Substitutions in a minibinder against a Bacillus helix-turn-helix protein

The target is a helix-turn-helix domain-containing protein from Bacillus, possibly just one domain of it.

Target sequence: MDDRGTFTLSTYFKQKRLQKKLTQTEVANRTGLTAAYISLLENGKKKNPSPAVIKKLAKVLSISNIEVMKLLEFIADSSNDEKETEEPVQNLHFFDITGLSEKDIQHIQETIELLKIRAEYEKNKNG

Starting binder, 90 residues: MLRQFVKMLKQLLEDVENANEEELYDIAELVGLVIMAFFSSFRKELARLKKAKNKKKIKKLNKEFKSAKKEMKVIAKKIMKKVEEKLKNN

Here is the predicted structure of the unmutated complex.
Amino acid sequence: MDDRGTFTLSTYFKQKRLQKKLTQTEVANRTGLTAAYISLLENGKKKNPSPAVIKKLAKVLSISNIEVMKLLEFIADSSNDEKETEEPVQNLHFFDITGLSEKDIQHIQETIELLKIRAEYEKNKNG
Amino acid sequence: MLRQFVKMLKQLLEDVENANEEELYDIAELVGLVIMAFFSSFRKELARLKKAKNKKKIKKLNKEFKSAKKEMKVIAKKIMKKVEEKLKNN
Repeated sequence: MDDRGTFTLSTYFKQKRLQKKLTQTEVANRTGLTAAYISLLENGKKKNPSPAVIKKLAKVLSISNIEVMKLLEFIADSSNDEKETEEPVQNLHFFDITGLSEKDIQHIQETIELLKIRAEYEKNKNG
Repeated sequence: MLRQFVKMLKQLLEDVENANEEELYDIAELVGLVIMAFFSSFRKELARLKKAKNKKKIKKLNKEFKSAKKEMKVIAKKIMKKVEEKLKNN
């Protein structure tokens, strides 16, 4: 129990659902999850939803990719019980650290670019 | 902590096997987001440990980072290859 009012997955998802004025059953139906699963998540009894589950919830609850990334960070940090990474990162470039090879990064970037083109096509097709 | 991002990619690798077209695009996007979260988490934890001057934990973190990065590279390449193959066959 954390007495400083820190972020939790349960309160985050519950608030997003209520902002959309959706019931737990409606979120479950739209995500393909069960209402029982949504209830466990909002009660704090599911603490490690998979990335795919988070993405399904994000689509229904209009959660941005930046927030999805932060949720993934939170889940990874919380799973080892004692660590918190709430400190600001100063004088560091997020993308200049040693990462995957140039070829791997370029491959991922190209795939993301294809996804942007696909998303724009779907938007224009309906418009 | 950093090992959890490896597990996230392993879950995505499993998800790709039966993914429909929309899910394949979601998986490709998530690979990028998991990788970005991995680097962001490493930098945040490194900065915290440097501020605390904890040399022992810095050494442990760097070792964990190197190991997890190597594993994530292999898994991410597998995922993206499978996604591209499945999308090409549509």

Every structure and binding outcome described here is a computer prediction, not a measurement.

1. We begin with E22D, Y25W and E29L together. The binder's Glu22 forms a salt bridge with target Lys59, Tyr25 grazes Leu115 and Arg118, and Glu29 pairs with Lys55 while hydrogen-bonding to Asn65. Would a colleague be right to expect weaker binding than from the starting design, our first parent? Yes, it is predicted to be far weaker, with no reliable pose. Leucine cannot make Glu29's polar contacts and aspartate has a shorter reach than glutamate, but we cannot apportion the blame.

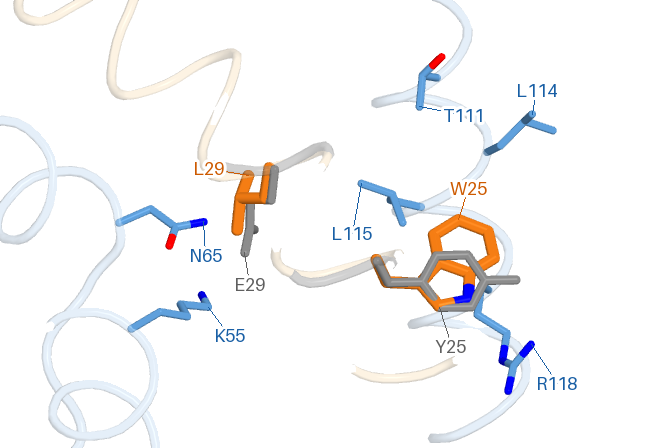
E29L and Y25W near target Lys55, Asn65, Leu115 and Arg118, with old side chains gray, new ones orange and target residues blue. The close-ups each come from a single predicted structure, whose polar contacts are dashed; only those that persist from model to model count as bonds in the text.

2. A47V enlarges a residue in the binder's second helix that has no steady contact with the target. Should binding get better or worse? Neither: the prediction is about the same, so the parent stays. Valine makes no steady contact either, although the pose shifts and binder Met8 loses its packing against target Ala76.

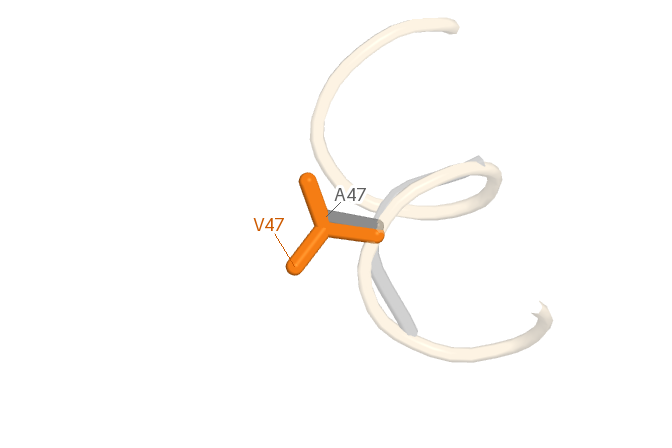
A47V, with no target residue close enough to be drawn.

3. L30A trims a second-helix leucine that rests against target Pro51 and Lys55. Is that bad news for binding? Yes, predicted binding suffers. Alanine still touches Pro51 but no longer reaches Lys55. In the shifted pose, binder Phe5 loses target Glu73, while new contacts form elsewhere, including binder Leu12 with target Ala52. These apparently do not replace the nonpolar surface that leucine supplies.

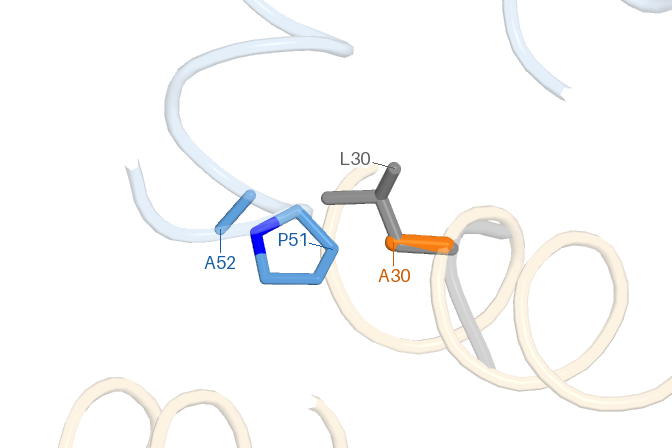
L30A beside target Pro51 and Ala52.

4. E29K reverses the charge of the second-helix residue that engages target Lys55 and Asn65. Is it true that this variant should bind more poorly than the parent? Yes, the predicted loss is large, and no pose can be trusted. A positive side chain facing Lys55 probably turns attraction into repulsion, and this time the substitution acts alone.

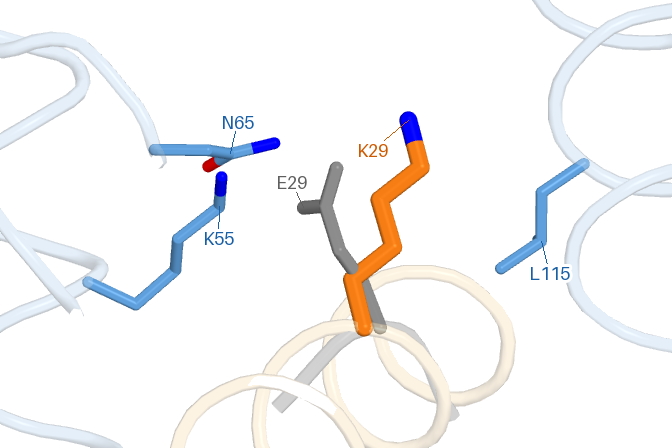
E29K near target Lys55, Asn65 and Leu115.

5. R48K exchanges one positive residue for another at a second-helix position with no lasting target contact. Would we expect a gain or a loss? Neither, as computed binding is similar, and we keep the parent. The pose shifts and lysine just brushes target Glu87, presumably too lightly to matter.

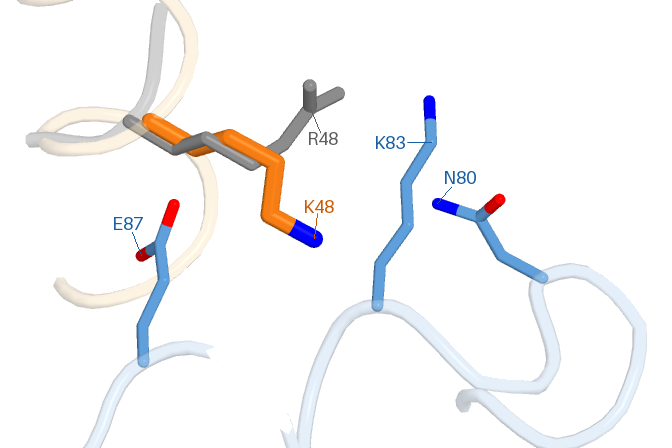
R48K near target Asn80, Lys83 and Glu87.

6. E21I replaces an acid with a branched hydrocarbon early in the second helix, where Glu21 has no regular partner on the target. Does binding suffer? No, the prediction is neutral, and the substitution is not kept. Isoleucine finds no partner either. The pose adjusts to bring binder Phe39 against target Leu100, without evident benefit.

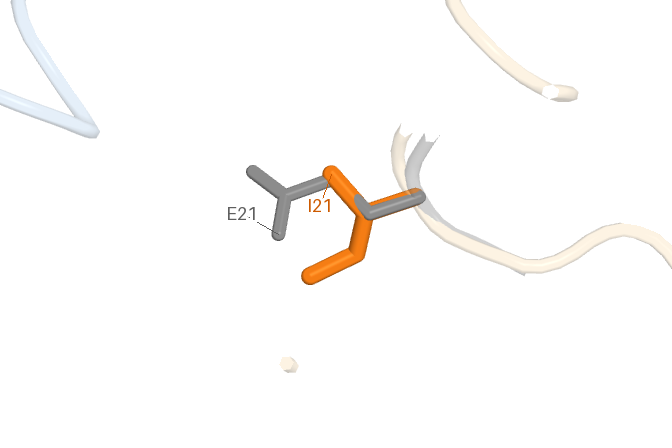
E21I, with no target residue within drawing range.

7. Now take E29N, K44E and R48L, all in the second helix. Glu29 holds target Lys55 and Asn65, Lys44 forms a salt bridge with target Glu73, and Arg48 has no steady contact. Is a colleague who forecasts weaker binding correct? Yes, the variant is predicted to be far worse and has no dependable pose. Asparagine can hydrogen-bond but lacks the charge to pair with Lys55, and Glu44 would face another acid. Either could contribute, and this trial does not separate the substitutions.

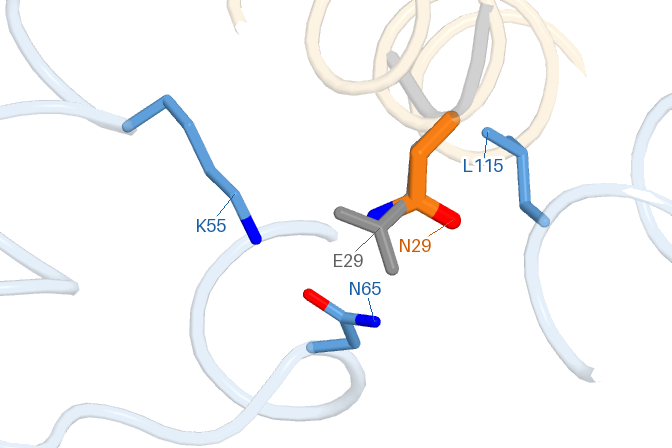
E29N near target Lys55, Asn65 and Leu115.

8. E21P returns to Glu21, which makes no steady target contact, and introduces proline. Better or worse? Neither, by the prediction, so the parent stands. The pose shifts, and proline also stays clear of the target. Proline often disrupts helices, but it is probably tolerated here because a helix's first turn does not need its backbone NH groups for helical hydrogen bonds.

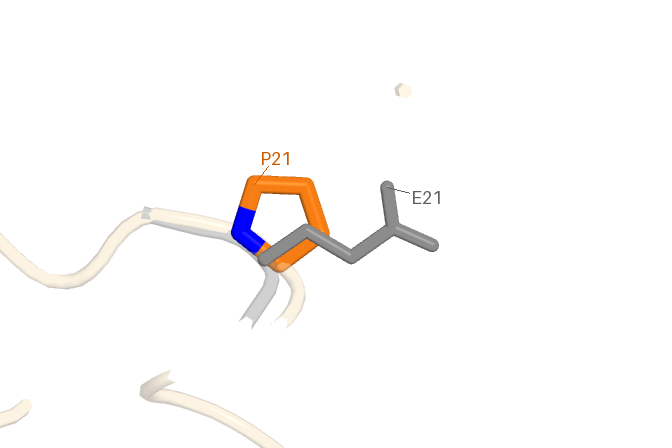
E21P, with no target residue near enough to show.

9. F5G removes a first-helix aromatic ring that lies against target Glu73 and Ala76. Is this a problem for binding? Yes, modelled binding is weaker. Glycine has no steady contact, and the shifted pose gains others, including binder Ala37 against target Leu72 and a salt bridge from binder Glu21 to target Lys123. The lost ring packing likely outweighs them, and glycine may also loosen the helix.

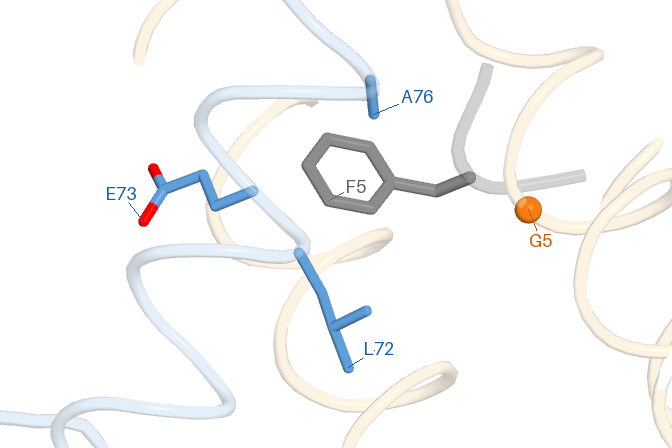
F5G beside target Leu72, Glu73 and Ala76.

10. Consider M1F, D15K and K69E. The binder's terminal Met1 lightly touches target Ala76, Asp77 and Asn80, first-helix Asp15 grazes Ala52, and third-helix Lys69 grazes Leu100. Should we believe someone who expects poorer binding? Yes, the prediction is much poorer, with no convincing pose. Such faint original contacts do not explain so large a loss, and no single substitution can be held responsible.

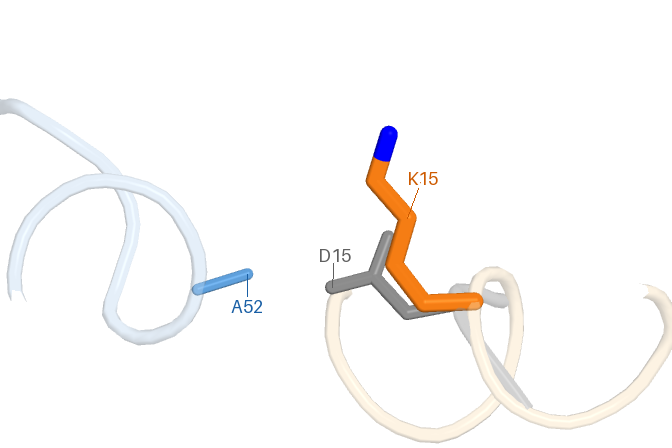
D15K near target Ala52.

11. Next come L30Q, A37E and K73E. In the binder, Leu30 packs against target Pro51 and Lys55, Ala37 skims Met69, Leu72 and Glu73, and third-helix Lys73 touches Leu100 and pairs with Asp104. Would binding improve or decline? It declines sharply in the prediction, and the binder adopts a different pose. Gln30 and Glu37 have no steady contacts. The binder's new Glu73 meets target Met69 and pairs with Lys70, but lies close to the like-charged target Glu73. Polar groups at positions 30 and 37 may suit the original packing poorly, though their effects are not isolated.

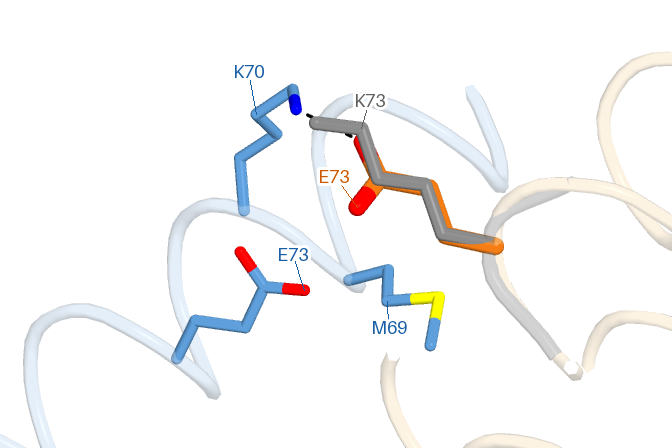
K73E in the binder, near target Met69, Lys70 and Glu73.

12. M1G removes the terminal side chain that brushes target Ala76, Asp77 and Asn80. Is that bad news? No, predicted binding rises, and this variant becomes the parent. Gly1 makes a backbone-to-backbone hydrogen bond with target Ala76. As the pose shifts, binder Ala37 settles against target Met69 and binder Ser41 hydrogen-bonds to target Asp77. A small, flexible terminus probably lets the backbone approach more closely.

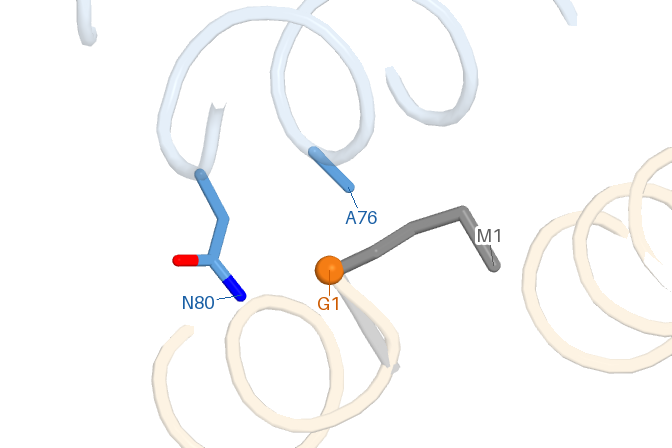
M1G beside target Ala76 and Asn80.

13. On this new parent, K60R changes a third-helix residue with no consistent target contact. Is it fair to suspect weaker binding? No, computed binding is comparable, and the parent is unchanged. The pose shifts, but arginine keeps the same charge and likewise finds no steady partner.

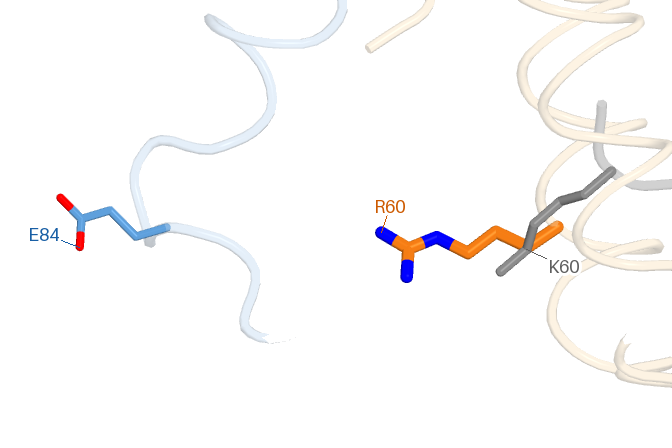
K60R near target Glu84.

14. What about E29K, G32P and M80R? Binder Glu29 still engages target Lys55 and Asn65, while Gly32 in the second helix grazes Ile112 and Met80 in the third grazes Leu115. Do we expect stronger or weaker binding? Far weaker, says the prediction, which finds no reliable pose. E29K did as much alone on the earlier parent and may suffice here. A mid-helix proline could add strain, but we cannot tell its effect or that of Arg80.

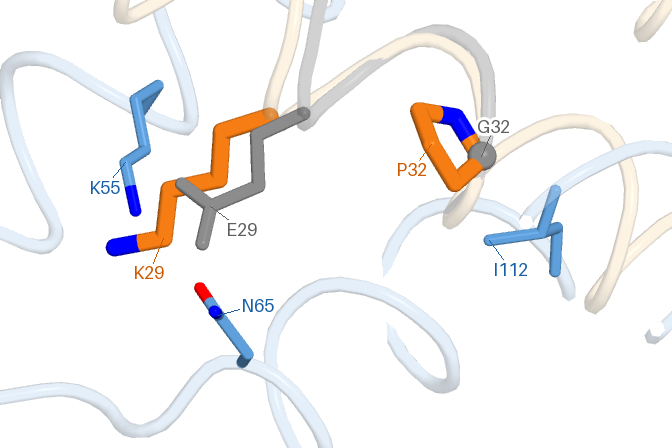
E29K and G32P near target Lys55, Asn65 and Ile112.

15. Now combine Q4M, E45N and E64I. First-helix Gln4 lies against target Ala76 and Ser79, while Glu45 in the second helix and Glu64 in the third lack steady contacts. Does this spell trouble? No, modelled binding improves, and all three substitutions pass into the new parent. Met4 keeps glutamine's partners and also reaches target Asn48. Asn45 just brushes target Asp77, Ile64 has no steady contact, and binder Met8 loses target Ala76 as the pose shifts. Methionine's flexible, nonpolar chain may help, as may removing an acid near Asp77, but neither is tested alone.

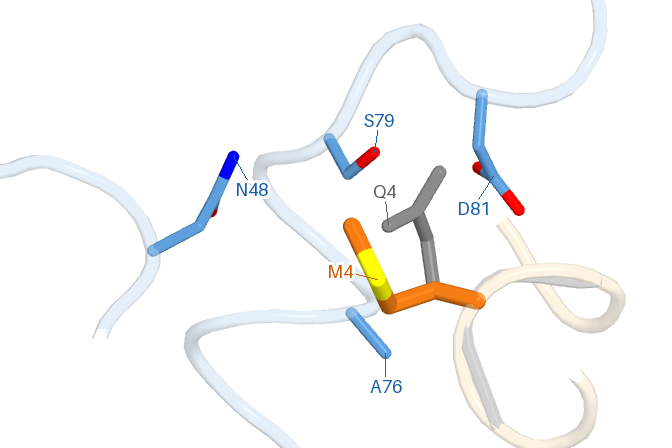
Q4M among target Asn48, Ala76, Ser79 and Asp81.

16. E22K reverses the charge of the second-helix residue that forms a salt bridge with target Lys59. Would our colleague be right to expect poorer binding than from the parent? Yes, predicted binding falls, and we keep the parent. The pose shifts and the salt bridge disappears, leaving Lys22 only brushing Lys59. The likely cost is exchanging opposite charges for like ones.

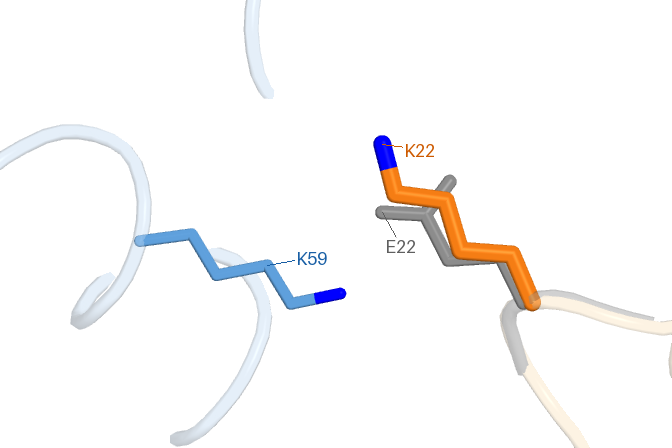
E22K beside target Lys59.

The best design is therefore the one from trial 15, carrying M1G, Q4M, E45N and E64I. It is predicted to bind far better than the starting design, with a confidently modelled interface.

Final binder: GLRMFVKMLKQLLEDVENANEEELYDIAELVGLVIMAFFSSFRKNLARLKKAKNKKKIKKLNKIFKSAKKEMKVIAKKIMKKVEEKLKNN

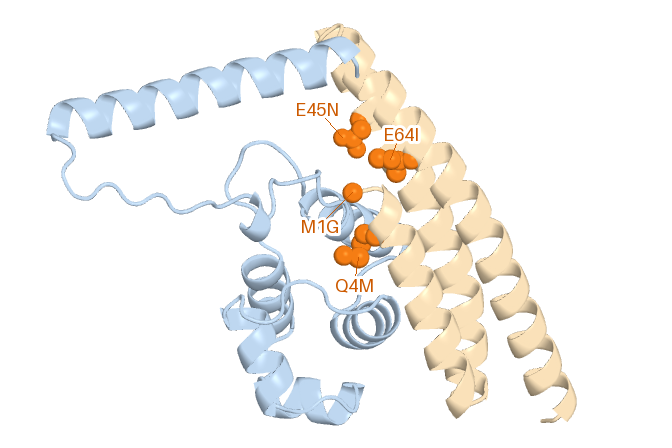
The whole final complex, with the target pale blue, the binder pale orange and side chains that differ from the start as orange spheres.

So what does this target want from a binder? The predictions favor nonpolar packing bordered by matched charges, supplied mainly by the binder's first two helices. Binder Met8, Leu12, Leu30 and Val34 gather around target Pro51, Phe5 covers target Glu73 and Ala76, and Leu33, Met36 and Ala37 line the target helix bearing Val68 and Met69. Bulk is favored at positions 5 and 30, where shrinking either side chain weakens predicted binding.

Target Lys55 and Lys59 call for acids, supplied by binder Glu22, Asp26 and Glu29. Glu29 looks especially important, since every variant that replaces it loses a reliable pose. Further along, target Glu73 and Asp77 are met by hydrogen bonds from binder Ser40 and Ser41, and Glu73 also pairs with binder Lys44. At the binder's terminus, the predictions favor glycine, whose backbone reaches target Ala76. Methionine at position 4 is promising, though supported only in combination.

Above all, the predictions argue against positive residues at binder positions 22 and 29, and against stripping the packing side chains at 5 and 30. The single substitutions tried at 21, 47, 48 and 60, which have little or no target contact, leave predicted binding about where it was.